User: The target is the HPr-like protein Crh from Bacillaceae.

Target sequence: MLIKRMKVQLSGGLLARHTALFVREACSFQSDIFLSKDGKCVNGKSIMKVMALAVKKGDEITLLTNGADEHVAARTLEEFLLTKHR

Starting binder: SIEEEDAEDEKLTVPQLMARLRAEAEKAKAYISDGEFNDLVFRVVDESEDADEAELTRRLLRATRVTIAALQ

Backbone model:
């Protein structure tokens, strides 16, 4: 189980497109993926629940990964959240 | 231009979008699972590479309504 705390750098935060791309990436991993903001923890493989977090640029969030590929999942998803914009 | 005066007030935030979709599904007594919603959104996003966030939001609302109608 890995826990990573970070500050979101995506322009506009997790908009509908960014949420879809993040969740698609998360679904590619065997590990369980969770996102937490302000004490609310949701399944990172659910677009519906991740959108409900309303993550914005500058928000502090916690990424939790747990499973066989948890190290790769954590690295990949953290990089996504810290990417300024493409 | 006059159309620009309240453009941001007309945009749906992500939480507002989710609340609206949930309300529409409840009124229709329809259920869409997390997995089914993921697949719907992935499809719309893939088909909408040229759309801005406002247009993407409108397409997501339309696709969700079509899906709810098909479940009835």
């Amino acid at each position: 189980m890995l826990i990573k705390r970070m500050k979101v750098q995506l322009s506009g935060g997790l908009l509908a497109r960014h949420t879809a791309l993040f969740v698609r990436e998360a679904c590619s991993f065997q590990s369980d993926i969770f996102l937490s903001k302000d004490g609310k923890c949701v399944n990172g493989k659910s677009i519906m629940k991740v959108m409900a977090l309303a993550v914005k640029k500058g928000d502090e969030i916690t990424l939790l990964t747990n499973g066989a590929d948890e190290h790769v999942a954590a690295r990949t998803l953290e990089e996504f959240l810290l990417t300024k914009h493409r | 231009s006059i159309e620009e005066e309240d453009a941001e007030d007309e945009k749906l935030t992500v939480p507002q979008l989710m609340a609206r979709l949930r309300a529409e599904a409840e009124k229709a007594k329809a259920y869409i699972s997390d997995g089914e919603f993921n697949d719907l959104v992935f499809r719309v996003v893939d088909e909408s590479e040229d759309a801005d966030e406002a247009e993407l939001t409108r397409r997501l609302l339309r696709a969700t309504r079509v899906t709810i109608a098909a479940l009835q």

Advisor: All structures and binding outcomes here are computed, not measured.

User: What do the binder substitutions M18W, N38Y and L56I do?

Advisor: Met18 rests on target Met48 and Met51, Asn38 hydrogen-bonds to the target backbone at Lys45 and Ile47, and Leu56 touches target Ala16 and Arg17. Predicted binding is far weaker, so the starting design remains the current lead. The mutant has no reliable placement, leaving the cause unclear.

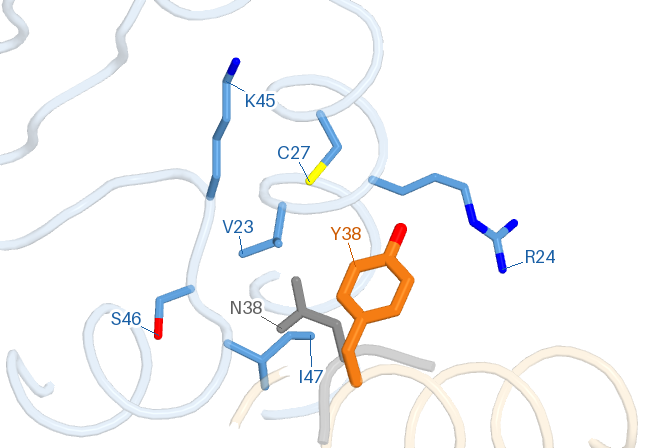
N38Y, with the old side chain gray, the new one orange, and target residues including Val23, Lys45 and Ile47 blue. Dashes in these pictures mark polar contacts in a single prediction; only those that persist from model to model count as bonds in the text.

User: And N38F alone?

Advisor: Besides its hydrogen bonds, Asn38 leans on target Ile47. The modelled interaction gets much stronger, making this the current lead. Phe38 lies against target Val23, Arg24 and Ile47, plausibly burying more nonpolar surface. The binder also shifts: Met18 moves from target Met51 to Leu15 and Ala16, and Asp34 loses its salt bridge to target Lys49.

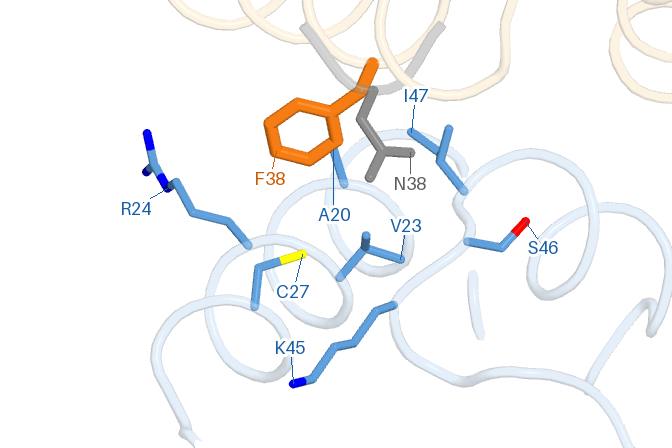
N38F beside target Val23, Arg24 and Ile47.

User: What about A28Y, D34L and L56W?

Advisor: Ala28 grazes target Met48, Asp34 hydrogen-bonds to target Ser46 and the Ile47 and Met48 backbone, and Leu56 meets target Arg17. This mutant comes out far behind in the prediction, with no dependable pose. Leucine cannot make aspartate's hydrogen bonds, which may contribute.

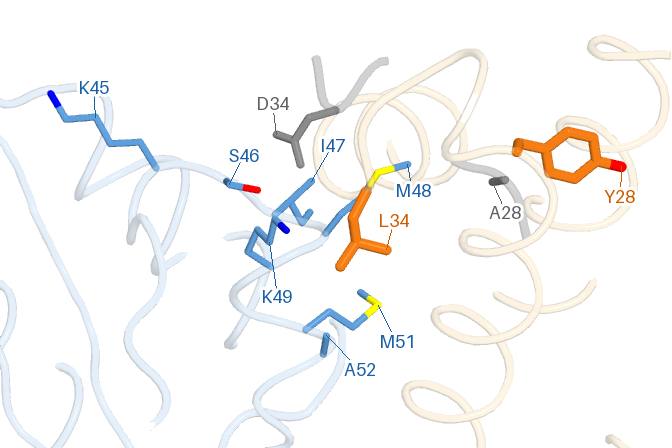
D34L and A28Y overlaid on the earlier pose, near target Ser46, Met48 and Lys49.

User: How does T13N fare?

Advisor: Thr13 sits in a binder loop without lasting target contact. The substitution is expected to hurt badly. The binder's placement becomes uncertain, and the contacts do not say why.

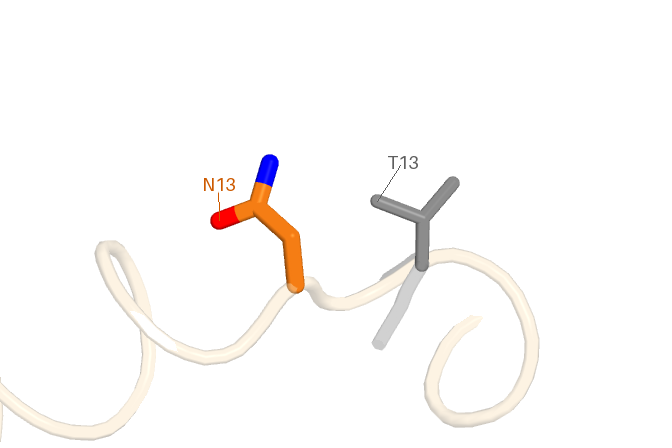
T13N overlaid on the earlier pose, with no target residue nearby.

User: Suppose T13N comes with F38N and T64I?

Advisor: Phe38 covers target Val23, Arg24 and Ile47, while neither Thr13 nor Thr64, in helix 4, holds a target contact. Predicted binding is stronger, and all three substitutions enter the current lead. Asn38 regains its backbone bonds, binder Phe42 picks up target Val23 and Ile47, and Asp34 again pairs with target Lys49. Asn13 and Ile64 make no stable contacts. Given the earlier results, T64I may help indirectly, but it is never tested alone.

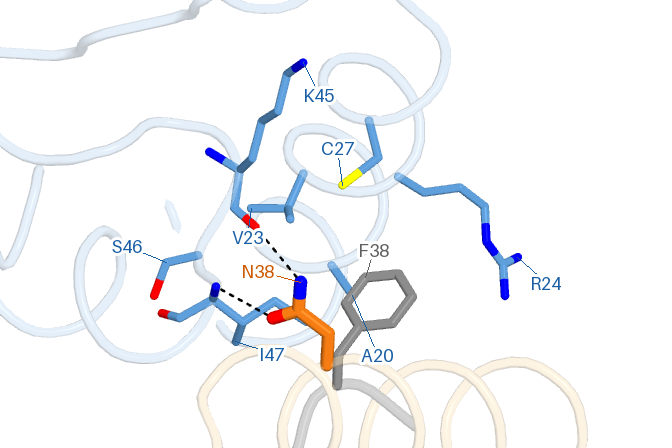
F38N near target Val23, Lys45 and Ile47.

User: What happens with D34A?

Advisor: Asp34, in helix 3, hydrogen-bonds to target Ser46 and forms the Lys49 salt bridge. Predicted binding is about the same, and the current lead keeps aspartate. Ala34 only brushes target Ser46 and Met48, suggesting those polar bonds add little net benefit, perhaps because water competes for them.

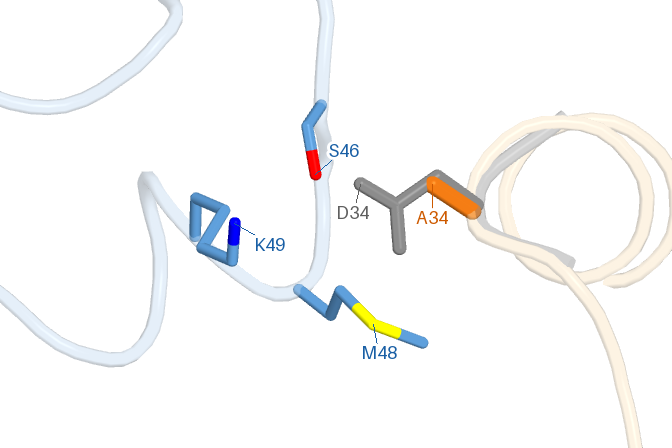
D34A facing target Ser46, Met48 and Lys49.

User: And N38T, S48N and E49D?

Advisor: Asn38 bonds to the target's Lys45 and Ile47 backbone. In a binder loop, the Ser48 backbone bonds to target Arg17, which Glu49 skims. The combination is predicted to weaken binding sharply. The loop contacts persist, but Thr38 merely touches target Ile47, possibly being too short to make asparagine's bonds.

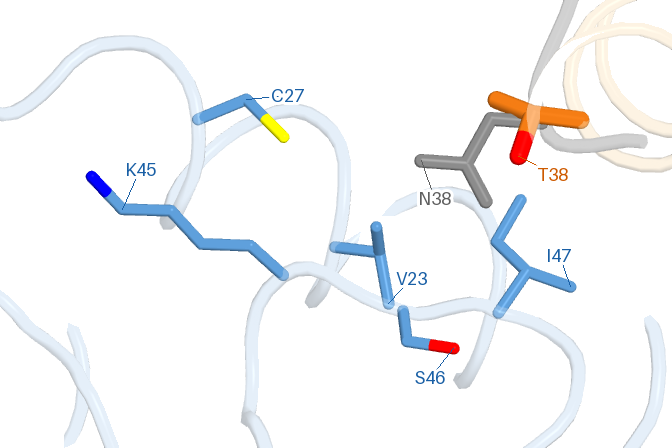
N38T beside target Lys45, Ser46 and Ile47.

User: What do D34L, F37Y and E53R give?

Advisor: Asp34 engages target Ser46 and Lys49, and Phe37 nestles against target Ile47, Met48 and Met51. Glu53, in helix 4, hydrogen-bonds to the target backbone at Ala16 and Arg17. The modelled interaction gets far weaker, and no trustworthy pose emerges. Arginine probably suits those backbone NH groups poorly, though any of the substitutions could be responsible.

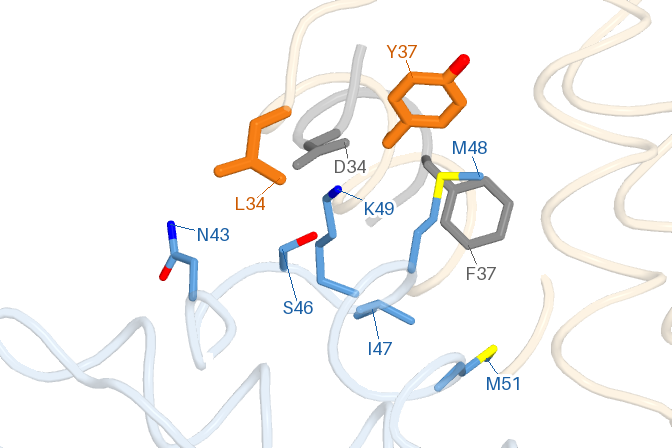
D34L and F37Y near target Ser46, Ile47, Met48 and Met51.

User: How about D34E?

Advisor: Asp34 bonds with target Ser46 and Lys49. The prediction is essentially level, so the current lead stands. Glu34 keeps both bonds, so the longer acid apparently fits.

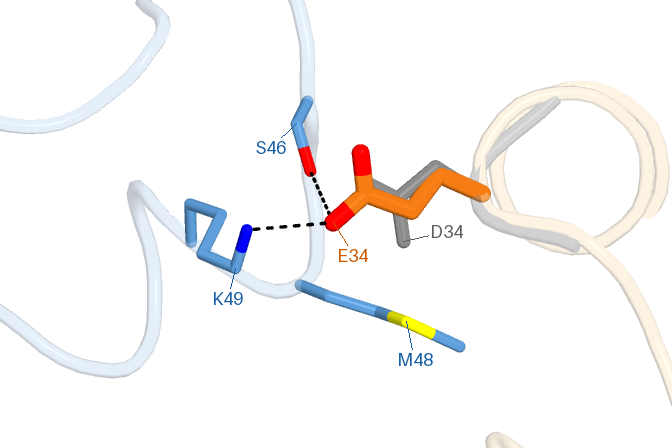
D34E alongside target Ser46 and Lys49.

User: And S48T?

Advisor: Ser48 reaches target Arg17 through its backbone. Expected binding hardly changes, and serine stays. Thr48 makes the same bond, presumably because it needs no particular side chain.

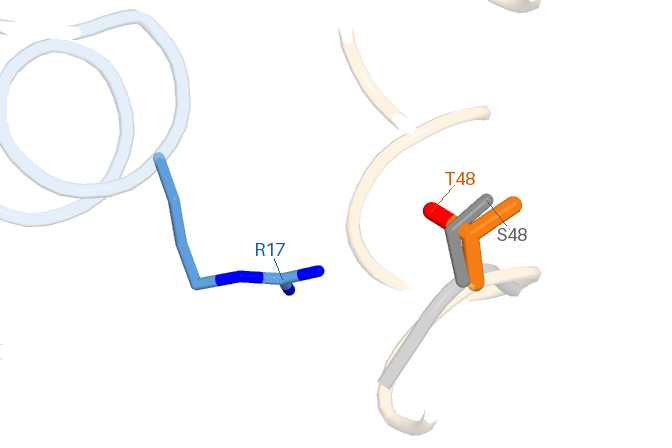
S48T next to target Arg17.

User: What does D34Y do?

Advisor: It replaces the acid facing target Ser46 and Lys49. Predicted binding is much weaker. Tyr34 lies on target Lys45 and Ser46 without either polar bond, and binder Met18 swaps target Leu15 and Ala16 for Met51. Since alanine is tolerated, the ring's bulk is a likelier cause than the missing charge.

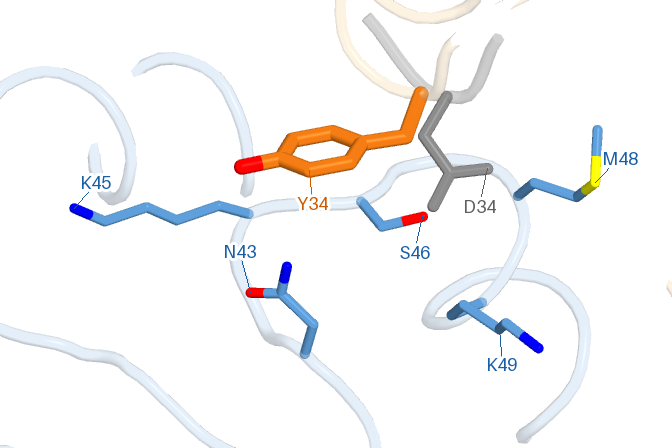
D34Y near target Lys45, Ser46 and Lys49.

User: What about E49P?

Advisor: Glu49 has only glancing contact with target Arg17. The substitution is expected to hurt greatly. Pro49 still grazes that arginine, but binder Arg22 loses its hydrogen bond to the target's Met51 backbone. Proline's rigidity may distort the loop and alter how the helices sit.

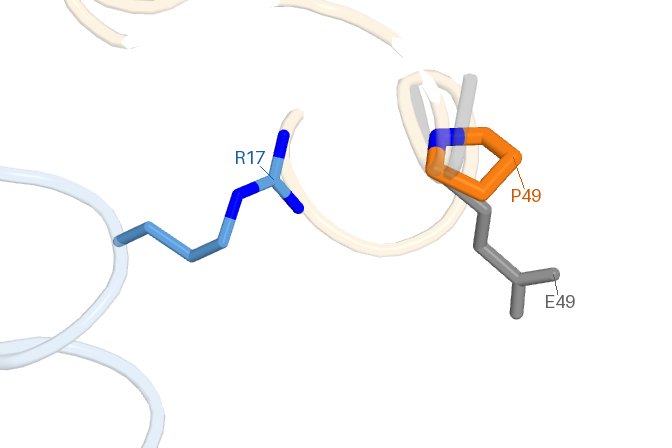
E49P beside target Arg17.

User: And D34H, D52T and E53F together?

Advisor: Asp34 pairs with target Ser46 and Lys49, Asp52 brushes target Arg17, and Glu53 bonds to the target's Ala16 and Arg17 backbone. The mutant falls far behind in the prediction. His34 simply touches target Ser46, Thr52 stays peripheral, and Phe53 meets target Leu15, Arg17 and His18. Lost backbone bonds at 53 or a ring at 34 could explain it.

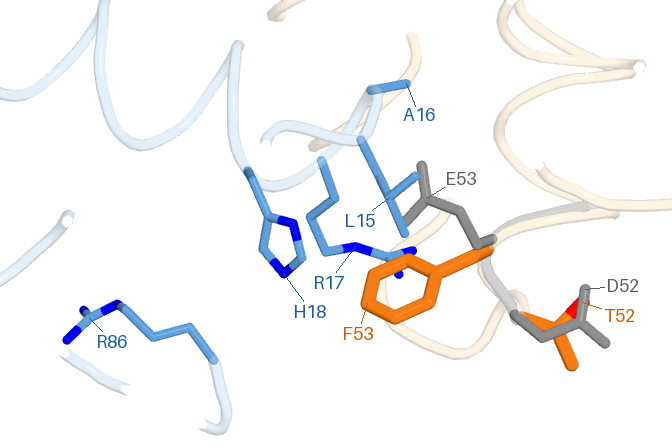
E53F and D52T near target Leu15, Arg17 and His18.

User: How do N38D, V45A and L56D fare?

Advisor: Asn38 bonds to target Lys45 and Ile47, Val45 skims target Arg17 and Ala20, and Leu56 covers target Ala16 and Arg17. Binding is predicted to weaken greatly. Ala45 remains marginal, Asp38 lacks the backbone bonds, and Asp56 keeps only target Arg17. Aspartate has no amide to donate a hydrogen bond and is costly to bury, either of which may matter.

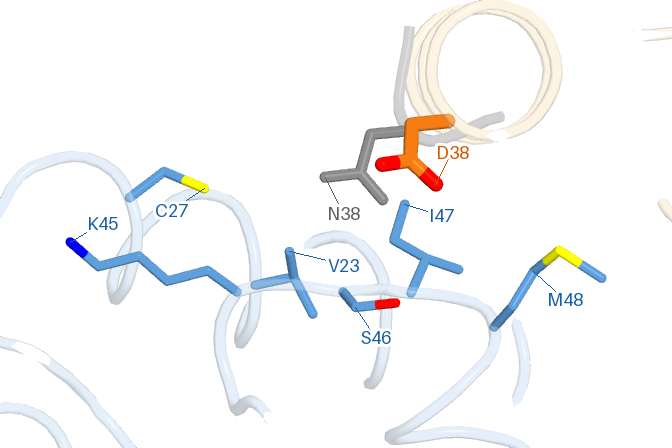
N38D facing target Lys45, Ser46 and Ile47.

User: What happens with R22W, D46Y and E53Q?

Advisor: Arg22, in helix 2, bonds to the target's Met51 backbone, Asp46 forms a salt bridge with target Arg24, and Glu53 bonds to target Ala16 and Arg17. The modelled interaction gets weaker. Trp22 touches target Ala52, Tyr46 finds no steady partner, and Gln53 only rests on target Leu15. All three lose polar bonds, so the cost may be shared.

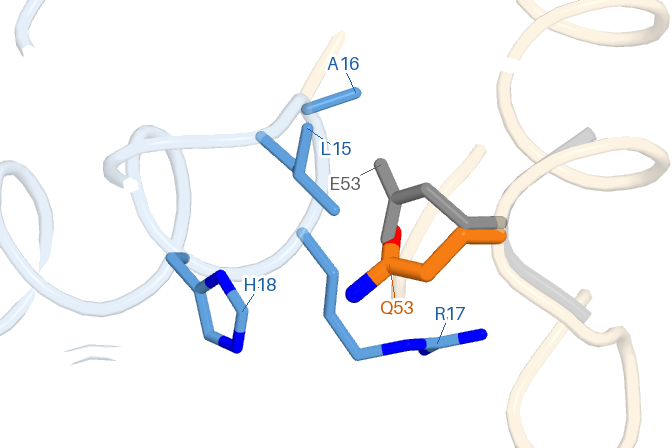
E53Q beside target Leu15, Ala16 and Arg17.

User: And K27E, V41F and V66K?

Advisor: Only Val41, in helix 3, has a consistent contact, with target Ile47. The prediction is roughly a tie, leaving the current lead in place. Phe41 additionally reaches target Ala16, Ala20 and Met51, so there seems to be room for a ring, though the other substitutions could mask its effect.

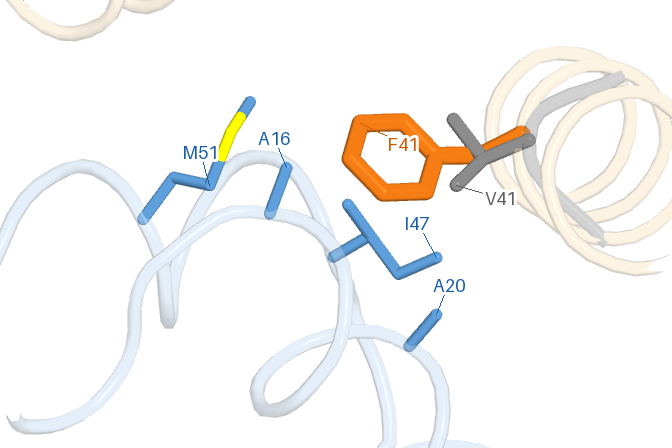
V41F among target Ala16, Ala20, Ile47 and Met51.

User: What about A19E, G35A and D39R?

Advisor: None of these helical binder positions steadily touches the target. Predicted binding stays much the same, and the substitutions are not kept. The new residues find no lasting partners either, which probably explains the result.

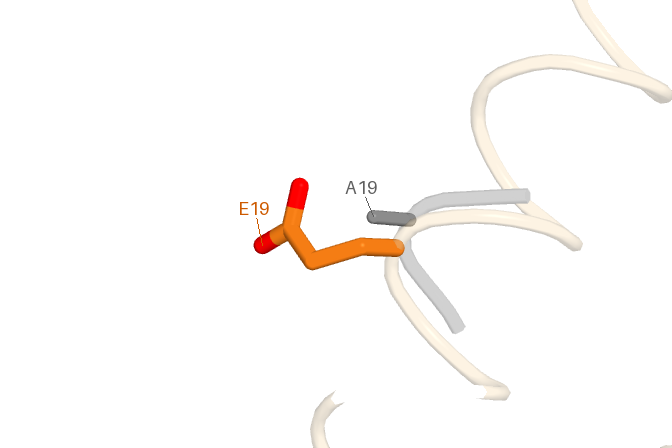
A19E, with no target residue close enough to show.

User: Which design is best overall?

Advisor: It is the current lead: SIEEEDAEDEKLNVPQLMARLRAEAEKAKAYISDGEFNDLVFRVVDESEDADEAELTRRLLRAIRVTIAALQ

Its predicted binding is far stronger than the starting design's, with a confidently modelled interface. Because position 38 returns to asparagine, only T13N and T64I distinguish it, and direct contacts by those residues cannot explain the gain.

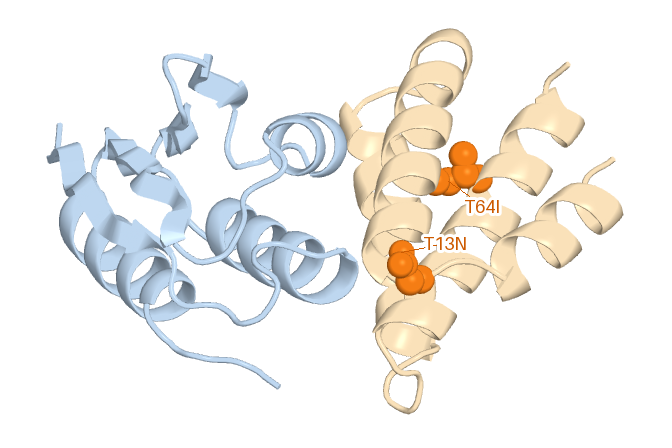
The final complex, with the target pale blue, the binder pale orange, and side chains that differ from the start as orange spheres.

User: What does this target want from a binder?

Advisor: The predictions favor a nonpolar core, with binder Phe37, Val41 and Phe42 around target Ile47, Met18 and Leu56 on target Ala16, and Leu21 on target Met51. Position 38 can use asparagine for backbone bonds or phenylalanine for packing, depending on the surrounding sequence.

Around that core, they favor Glu53 and Arg22 bonding to the target backbone and Asp46 pairing with target Arg24, although that evidence comes from combined substitutions. Binder position 34 accepts alanine or either acid, and position 48 serine or threonine.

They disfavor tyrosine at 34 and proline at 49 and, less certainly, threonine or aspartate at 38 and loss of the acid at 53. Even positions outside the interface, such as 13, can change predicted binding greatly and need checking in context.